# Changing a nanobody against a YciI family protein

The target is a YciI family protein from Cupriavidus.

Target sequence: MLCIVFCCDREGSTELRKELQAVHRSYLSDWTDRICFSGPQQDQLGNAFVGSVFILNVVDYQQAVDFIQNEPYNAAGVFASVTIRRLSKGRFNPDLFDTVK

Starting nanobody, numbered sequentially along the chain: QVQLQESGGGLVQAGGSLRLSCAASGNISSFYALGWYRQAPGKEREFVAGIYGRSYADYADSVKGRFTISRDNAKNTVYLQMNSLKPEDTAVYYCAVSKRFVYRRADVYDYWGQGTQVTVSS

Predicted structure:
């Protein structure tokens, strides 16, 4: 099943996010076979990171909960809010990803 | 329940080396975080080193370049290789494991060993 995990940073978390980036990337590499897409969220001008988003292909909703519970940014309190929603398949155009400027 | 047993502590001269071992009664591959902490008399327990997930190793600045954490999942054992020991490294060293990611916070680890004394003389 597809799940979105939508995370918004707590105010004042920029330095903690930077400190945890390497262990966060290591955590995601342990989940490589179940992450359809992930990326940091930015402000409108692209000047600062303000969150994270993950789209997972998981066996059930609980596996998405398990993912975010051990995710280093979340576990250390970088996120002020975490929202998990189940998705159905819709439109997916991966060729557009490579054209992002 | 998991039991942890440290060994390899002792008295060593400054500049010497020790290797600590932490034997677990259970399967350490089921734990996300494996760590070493230390406590000197009159001080709070402090982070020394940790392994998170498969292979990410984290070190306190005071030990980086001198200490190496490792694990052997087949032997259910965590190791701490301590080189270039200083009198400031004198403490009781504790092994800890957690099923969750724990970033340098001793108060949230699930299981602790009993500790092994390391004494570094000048």
């Amino acid at each position: 099943m597809l799940c979105i995990v939508f995370c918004c940073d707590r105010e004042g978390s920029t330095e903690l996010r930077k400190e945890l980036q390497a262990v966060h990337r290591s955590y995601l590499s342990d989940w490589t076979d179940r992450i359809c897409f992930s990326g940091p969220q930015q402000d409108q001008l692209g000047n600062a990171f303000v969150g994270s988003v993950f789209i997972l292909n998981v066996v059930d909703y609980q596996q998405a909960v398990d993912f975010i519970q051990n995710e280093p940014y979340n576990a250390a309190g970088v996120f002020a809010s975490v929202t998990i929603r189940r998705l159905s398949k819709g439109r997916f155009n991966p060729d557009l990803f490579d054209t992002v400027k | 329940q998991v039991q942890l047993q440290e060994s390899g502590g002792g008295l060593v001269q400054a500049g010497g080396s020790l290797r600590l071992s932490c034997a677990a009664s259970g399967n350490i591959s089921s734990f996300y975080a494996l760590g070493w902490y230390r406590q000197a008399p009159g001080k709070e327990r402090e982070f020394v080193a940790g392994i998170y997930g498969r292979s990410y190793a984290d070190y306190a600045d005071s030990v980086k370049g001198r200490f190496t954490i490792s694990r052997d999942n087949a032997k259910n054992t965590v190791y701490l290789q301590m080189n270039s020991l200083k009198p400031e490294d004198t403490a009781v060293y504790y092994c800890a494991v957690s099923k969750r990611f724990v970033y340098r916070r001793a108060d949230v680890y699930d299981y602790w060993g009993q500790g092994t004394q390391v004494t570094v003389s000048s």

Every structure and outcome here is a computer prediction, not a measurement.

1. Q: Is predicted binding better, worse or the same with the binder's Tyr52 changed to Phe? A: Better. This CDR2 residue loses its hydroxyl and eases away from target Val23. Elsewhere, binder Tyr32 and Phe101 gain packing against target Asn70, and binder Tyr103 against target Val23, so the benefit may come from the neighbouring loops settling in. This becomes the working design.

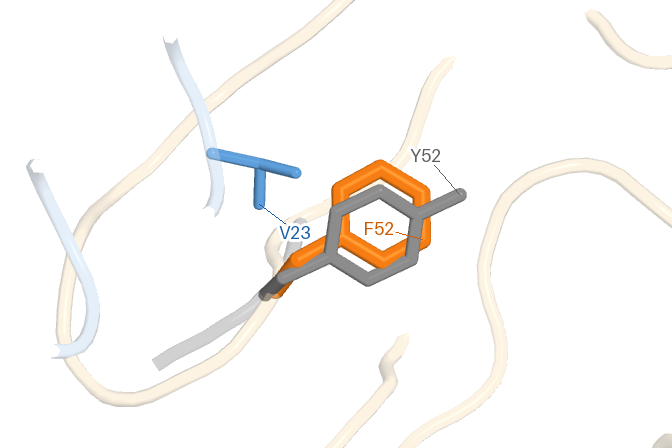
Tyr52 to Phe beside target Val23, with the old side chain gray, the new one orange and the target's residues blue. Here and below, any dashes link polar atoms that lie close in one sampled model; only those that persist from model to model count as bonds in the text.

2. Q: Is the candidate with Tyr32 to Phe, Phe52 to Pro and Ser55 to Asn predicted to bind worse than the working design? A: Yes, far worse. Binder Tyr32, in CDR1, lies against target Tyr27 and Asn70 beforehand, but the candidate cannot be placed reliably. Proline might distort CDR2, though no single change is isolated.

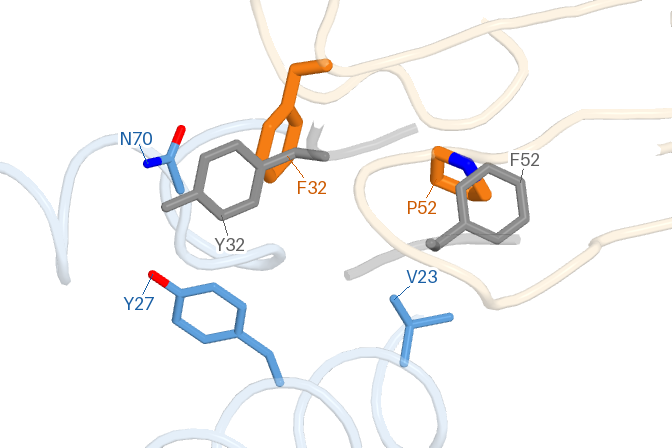
Tyr32 to Phe and Phe52 to Pro, with target Val23, Tyr27 and Asn70.

3. Q: Might Tyr56 to Phe, Arg100 to Lys and Tyr103 to Leu be expected to weaken binding? A: Yes, much poorer binding is expected. In the working design, Tyr56 covers target Ala22, Val23 and Ser26, Tyr103 meets target Leu20 and Val23, and Arg100 only skims the surface. Altering both aromatic contacts may be costly, but there is no dependable structure to show it.

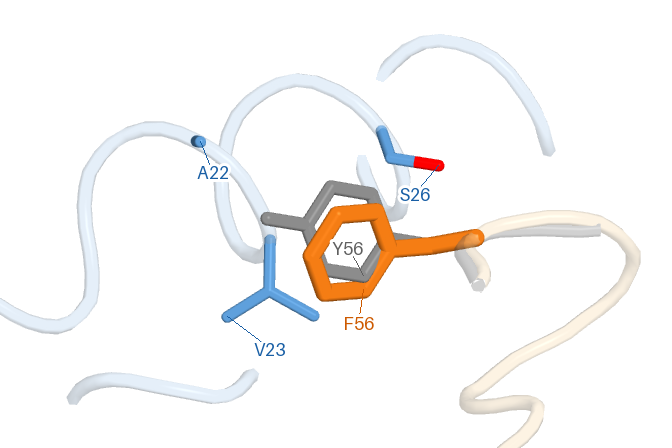
Tyr56 to Phe, overlaid on the earlier pose, with target Ala22, Val23 and Ser26.

4. Q: How does predicted binding compare after Tyr32 to Ile, Tyr103 to Leu and Val108 to Glu? A: It is far worse. Two binder rings that rest on the target become smaller, branched side chains, and position 108, which has no consistent contact, gains a charge. The resulting pose is uncertain, and lost aromatic packing is only one possible cause.

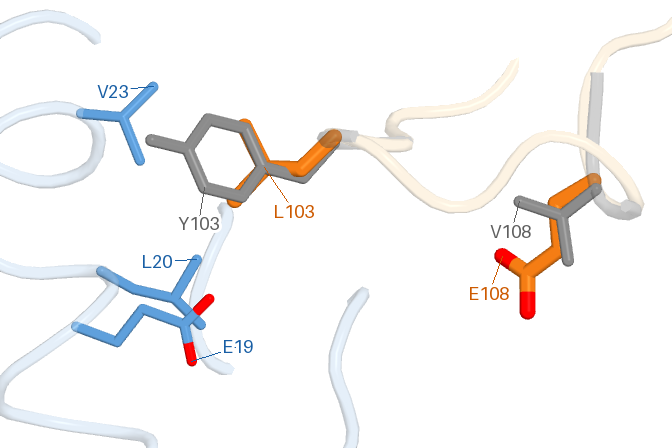
Tyr103 to Leu and Val108 to Glu, overlaid on the earlier pose, with target Glu19, Leu20 and Val23.

5. Q: Is Ser55 to Asn alone worse for predicted binding? A: No, the two are comparable. The binder's serine just grazes target Ser26, and asparagine makes no lasting contact, so little seems to depend on this CDR2 position. That points toward the other changes in candidate 2. The working design keeps Ser55.

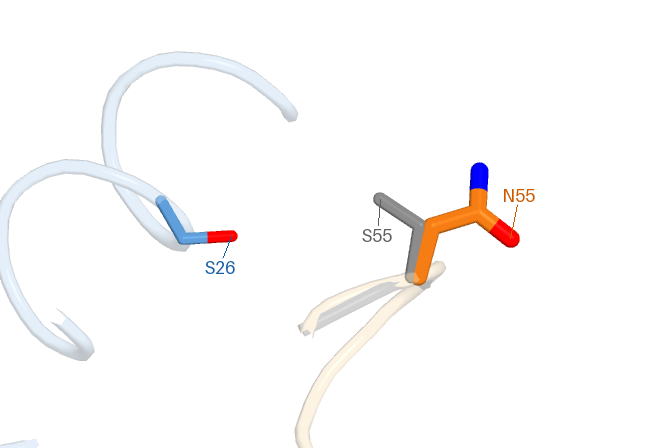
Ser55 to Asn, with target Ser26.

6. Q: Might the Tyr103 to His candidate be expected to bind more poorly? A: Yes, far more poorly. Tyrosine at this CDR3 position lies on target Leu20 and Val23, while histidine leaves the binder without a convincing placement. A smaller, more polar ring probably suits that hydrophobic patch less well.

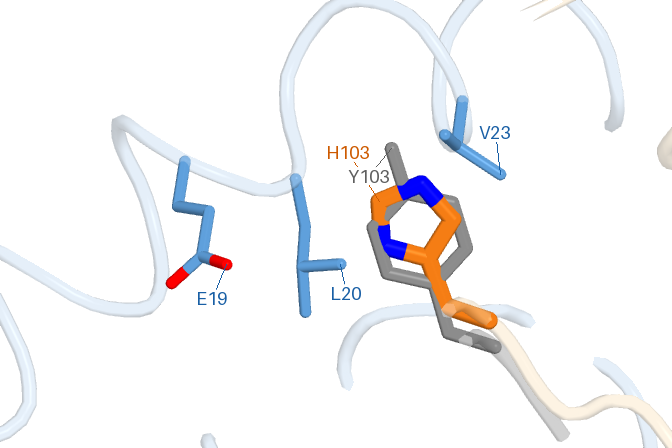
Tyr103 to His, with target Glu19, Leu20 and Val23.

7. Q: Does Phe101 to Met make predicted binding better, worse or the same? A: Far better. This CDR3 residue keeps its backbone hydrogen bond to target Asn70 and its packing against Asn70, Pro72 and Ala75, while giving up target Val23. Flexible methionine may fit this surface more comfortably than a rigid ring, although the contacts alone do not explain so large a gain. Met101 joins the working design.

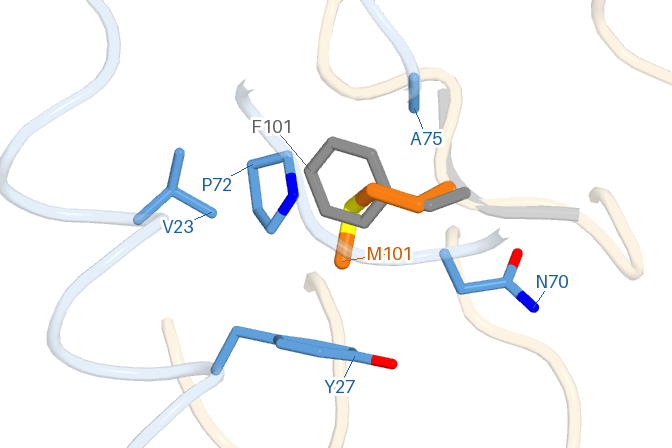
Phe101 to Met, with target Val23, Tyr27, Asn70, Pro72 and Ala75.

8. Q: Is modelled binding worse with Gly53 to Glu, Tyr56 to Leu and Tyr103 to Trp? A: Yes, far worse. Binder Gly53 sits beside target Asp30, where glutamate could be repelled, and the other changes reshape two side chains resting on target Val23. With no trustworthy pose, any of the three could be responsible.

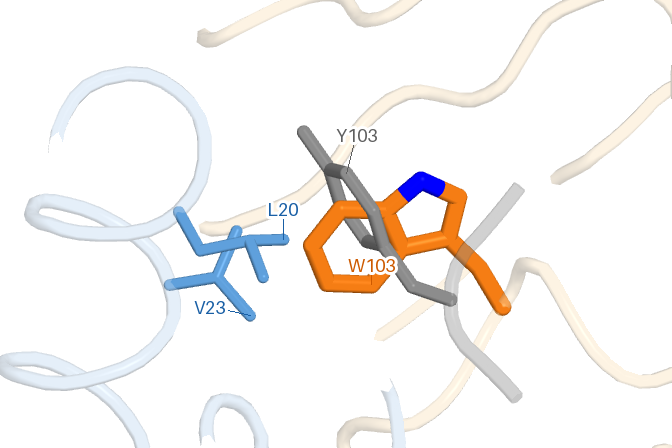
Tyr103 to Trp, with target Leu20 and Val23.

9. Q: Should we expect poorer binding from Arg105 to Ser? A: Yes, much poorer binding is predicted. This CDR3 arginine only brushes target Ala75 and Ala76, yet with serine the binder's position becomes uncertain. Such light contacts do not account for the size of the loss.

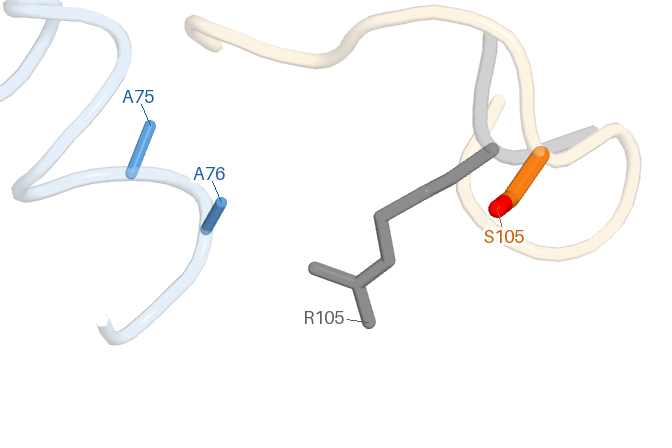
Arg105 to Ser, overlaid on the earlier pose, with target Ala75 and Ala76.

10. Q: Is Arg54 to Lys better, worse or the same for predicted binding? A: About the same. Both CDR2 residues rest against target Asp30 and hydrogen-bond to it through their own backbone, and both put a positive charge near target Arg34. Lysine loses a hydrogen bond to the backbone of Asp30, apparently at little cost. The working design keeps Arg54.

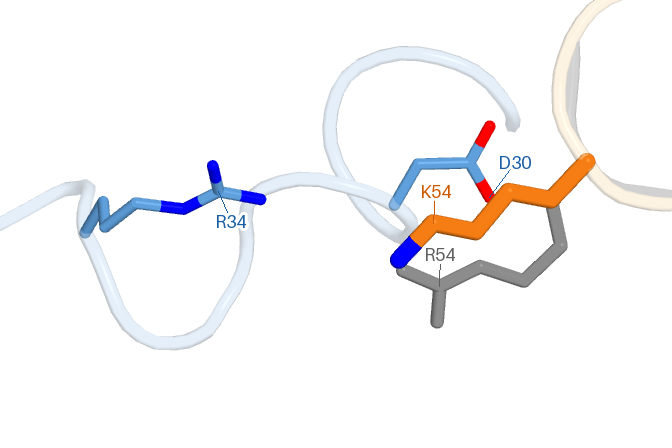
Arg54 to Lys, with target Asp30 and Arg34.

11. Q: Is the candidate with Tyr32 to Leu, Ala33 to Ser and Tyr56 to Phe predicted to bind worse? A: No, better. Binder Leu32 stays against target Asn70 but lets go of target Tyr27, and binder position 33 has no stable contact either way. Binder Phe56 covers target Ala22, Val23 and Ser26 as tyrosine does, suggesting that this packing needs no hydroxyl. The credit cannot be divided, and all three changes enter the working design.

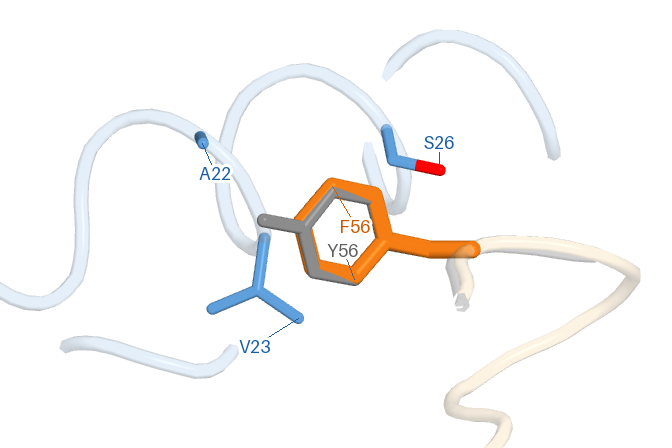
Tyr56 to Phe, with target Ala22, Val23 and Ser26.

12. Q: Might Leu32 to Arg be expected to weaken binding? A: Yes, a large loss is expected. The binder's leucine sits against target Asn70, whereas the arginine candidate finds no reliable fit. A long, charged side chain may be hard to accommodate in this part of the interface.

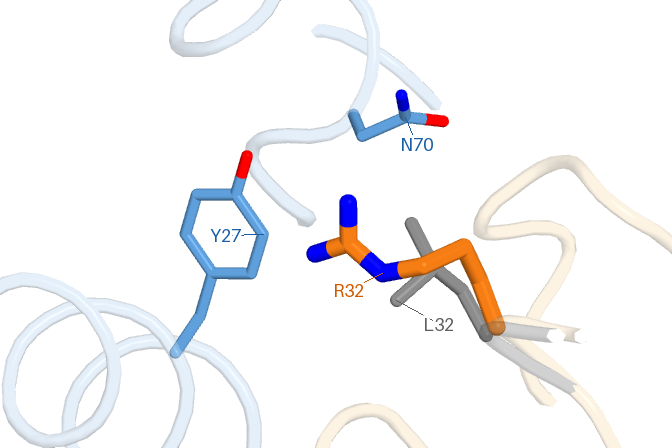
Leu32 to Arg, overlaid on the earlier pose, with target Tyr27 and Asn70.

13. Q: Where do Leu32 to Phe, Phe56 to Tyr and Tyr103 to Leu leave predicted binding? A: Far worse. Binder positions 32 and 56 lose their steady contacts, and residue 103 leaves target Leu20 and Val23 to graze Pro72 and Ala76, implying a shifted binder. Every candidate containing Leu103 has fared badly, which casts suspicion on it, though it is never tested alone.

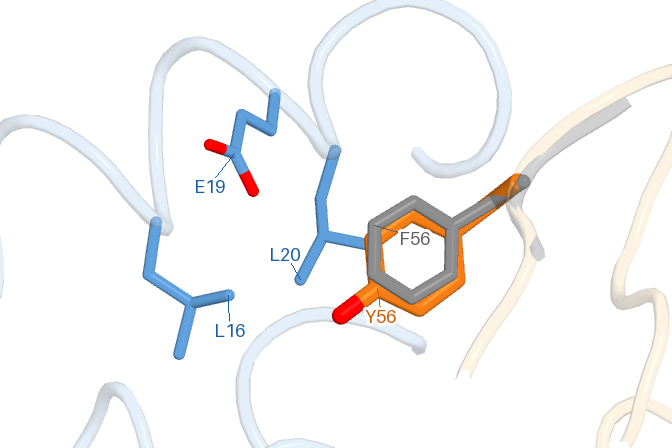
Phe56 to Tyr, with the old binder overlaid on the new pose beside target Leu16, Glu19 and Leu20.

14. Q: Is Phe56 to Gly worse for computed binding? A: Yes, far worse. Glycine removes the binder ring that spans target Ala22, Val23 and Ser26, and no clear binding arrangement remains. The lost packing is the likely cause, perhaps along with a more flexible CDR2.

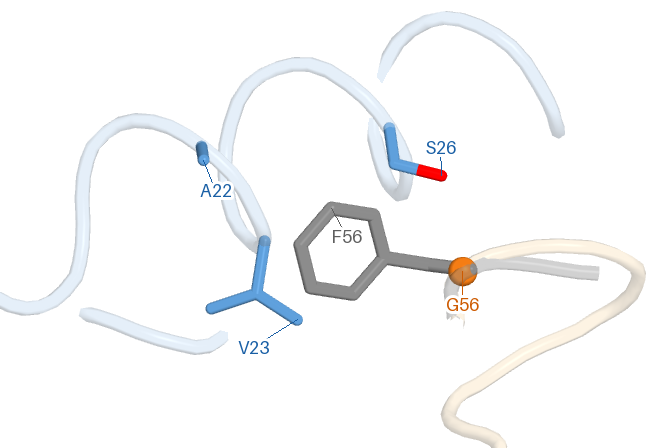
Phe56 to Gly, overlaid on the earlier pose, with target Ala22, Val23 and Ser26.

15. Q: Might the Gly53 to Val candidate be expected to bind more poorly? A: Yes, much more poorly. Valine reaches target Tyr27, but neighbouring binder Arg54 trades its packing and both backbone-involving hydrogen bonds with target Asp30 for a salt bridge. The added bulk seems to push CDR2 out of a close fit that the new contacts cannot replace.

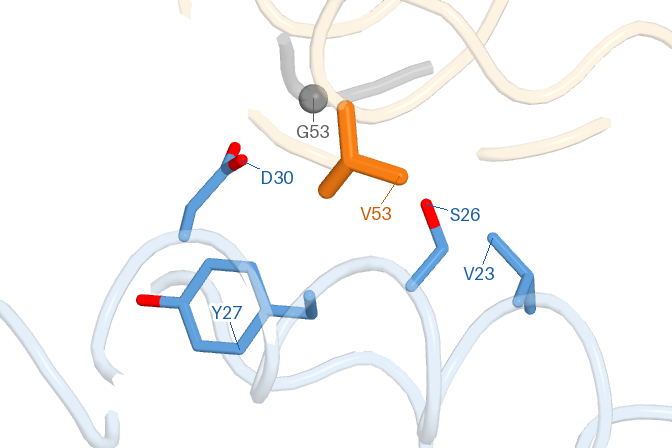
Gly53 to Val, with target Val23, Ser26, Tyr27 and Asp30.

16. Q: Is predicted binding better, worse or the same with Tyr103 to Thr? A: Far worse. The binder loses the ring that lies on target Leu20 and Val23, and its placement becomes doubtful. Threonine is probably too short to cover that patch. Together with the histidine result, this suggests that both reach and a largely hydrophobic face matter.

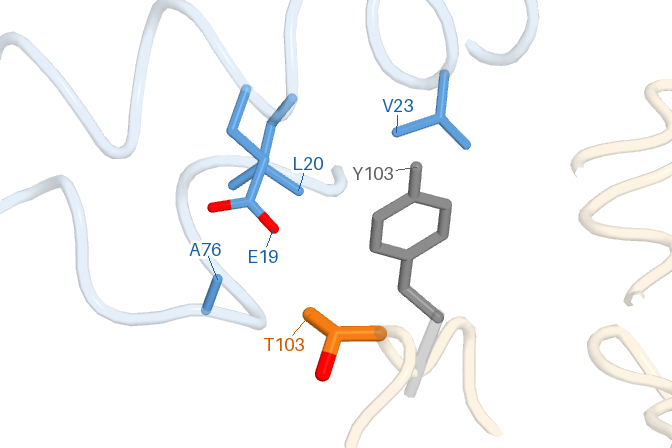
Tyr103 to Thr, overlaid on the earlier pose, with target Glu19, Leu20, Val23 and Ala76.

17. Q: Is the Met101 to Phe candidate predicted to bind worse than the working design? A: Yes, far worse. The ring keeps the contacts with target Asn70 and Pro72 and adds Val23 and Tyr27, but binder Arg105 loses its packing against target Ala76. As in candidate 7, methionine is preferred despite touching less of the target, possibly because it lets the rest of CDR3 sit better.

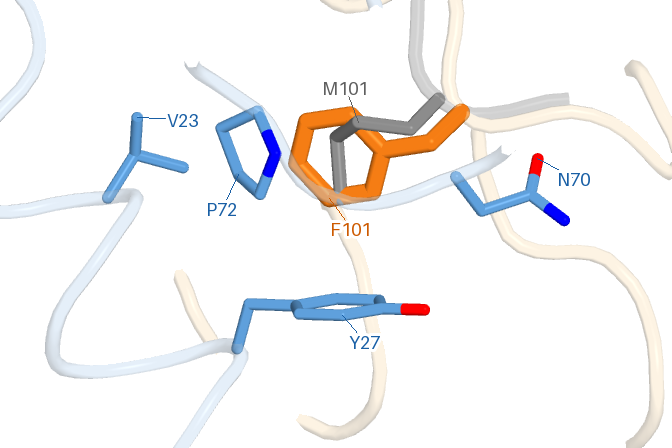
Met101 to Phe, with target Val23, Tyr27, Asn70 and Pro72.

The best design overall is candidate 11, which carries Tyr32 to Leu, Ala33 to Ser, Tyr52 to Phe, Tyr56 to Phe and Phe101 to Met. It is predicted to bind far better than the starting nanobody, with a confidently modelled interface.

Final sequence: QVQLQESGGGLVQAGGSLRLSCAASGNISSFLSLGWYRQAPGKEREFVAGIFGRSFADYADSVKGRFTISRDNAKNTVYLQMNSLKPEDTAVYYCAVSKRMVYRRADVYDYWGQGTQVTVSS

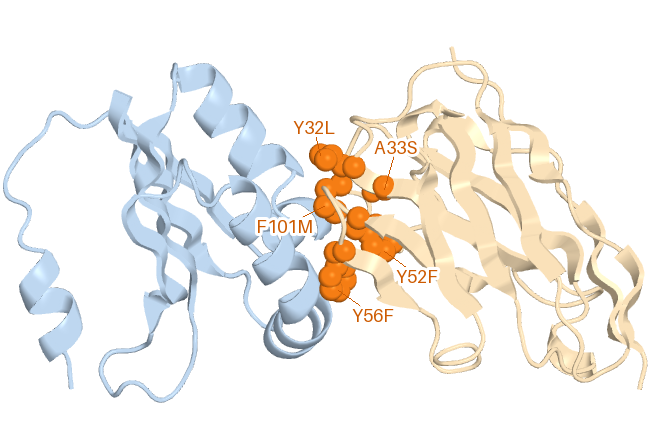
The whole final complex, with the target pale blue, the binder pale orange and side chains that differ from the start as orange spheres.

What does this target want from a binder? The predictions favor aromatic side chains around the target helix bearing Val23: binder Phe52 on Val23 itself, Phe56 across target Ala22, Val23 and Ser26, and Tyr103 on target Leu20 and Val23. Around target Asn70 and Pro72, they favor flexible methionine over phenylalanine at binder position 101, with its backbone hydrogen bond to Asn70. Binder Leu32 fits alongside, though its own benefit is not isolated.

The predictions also favor keeping binder Gly53, next to an arginine or lysine at 54 whose backbone can reach target Asp30. Binder Arg105 is worth keeping too, and in the final model it rests on target Ala76 and hydrogen-bonds to the backbone of Ala75. The binder changes to avoid are arginine at 32, bulk at 53, loss of the ring at 56, serine at 105 and replacement of Tyr103, where every candidate with a substitute is predicted to bind far worse.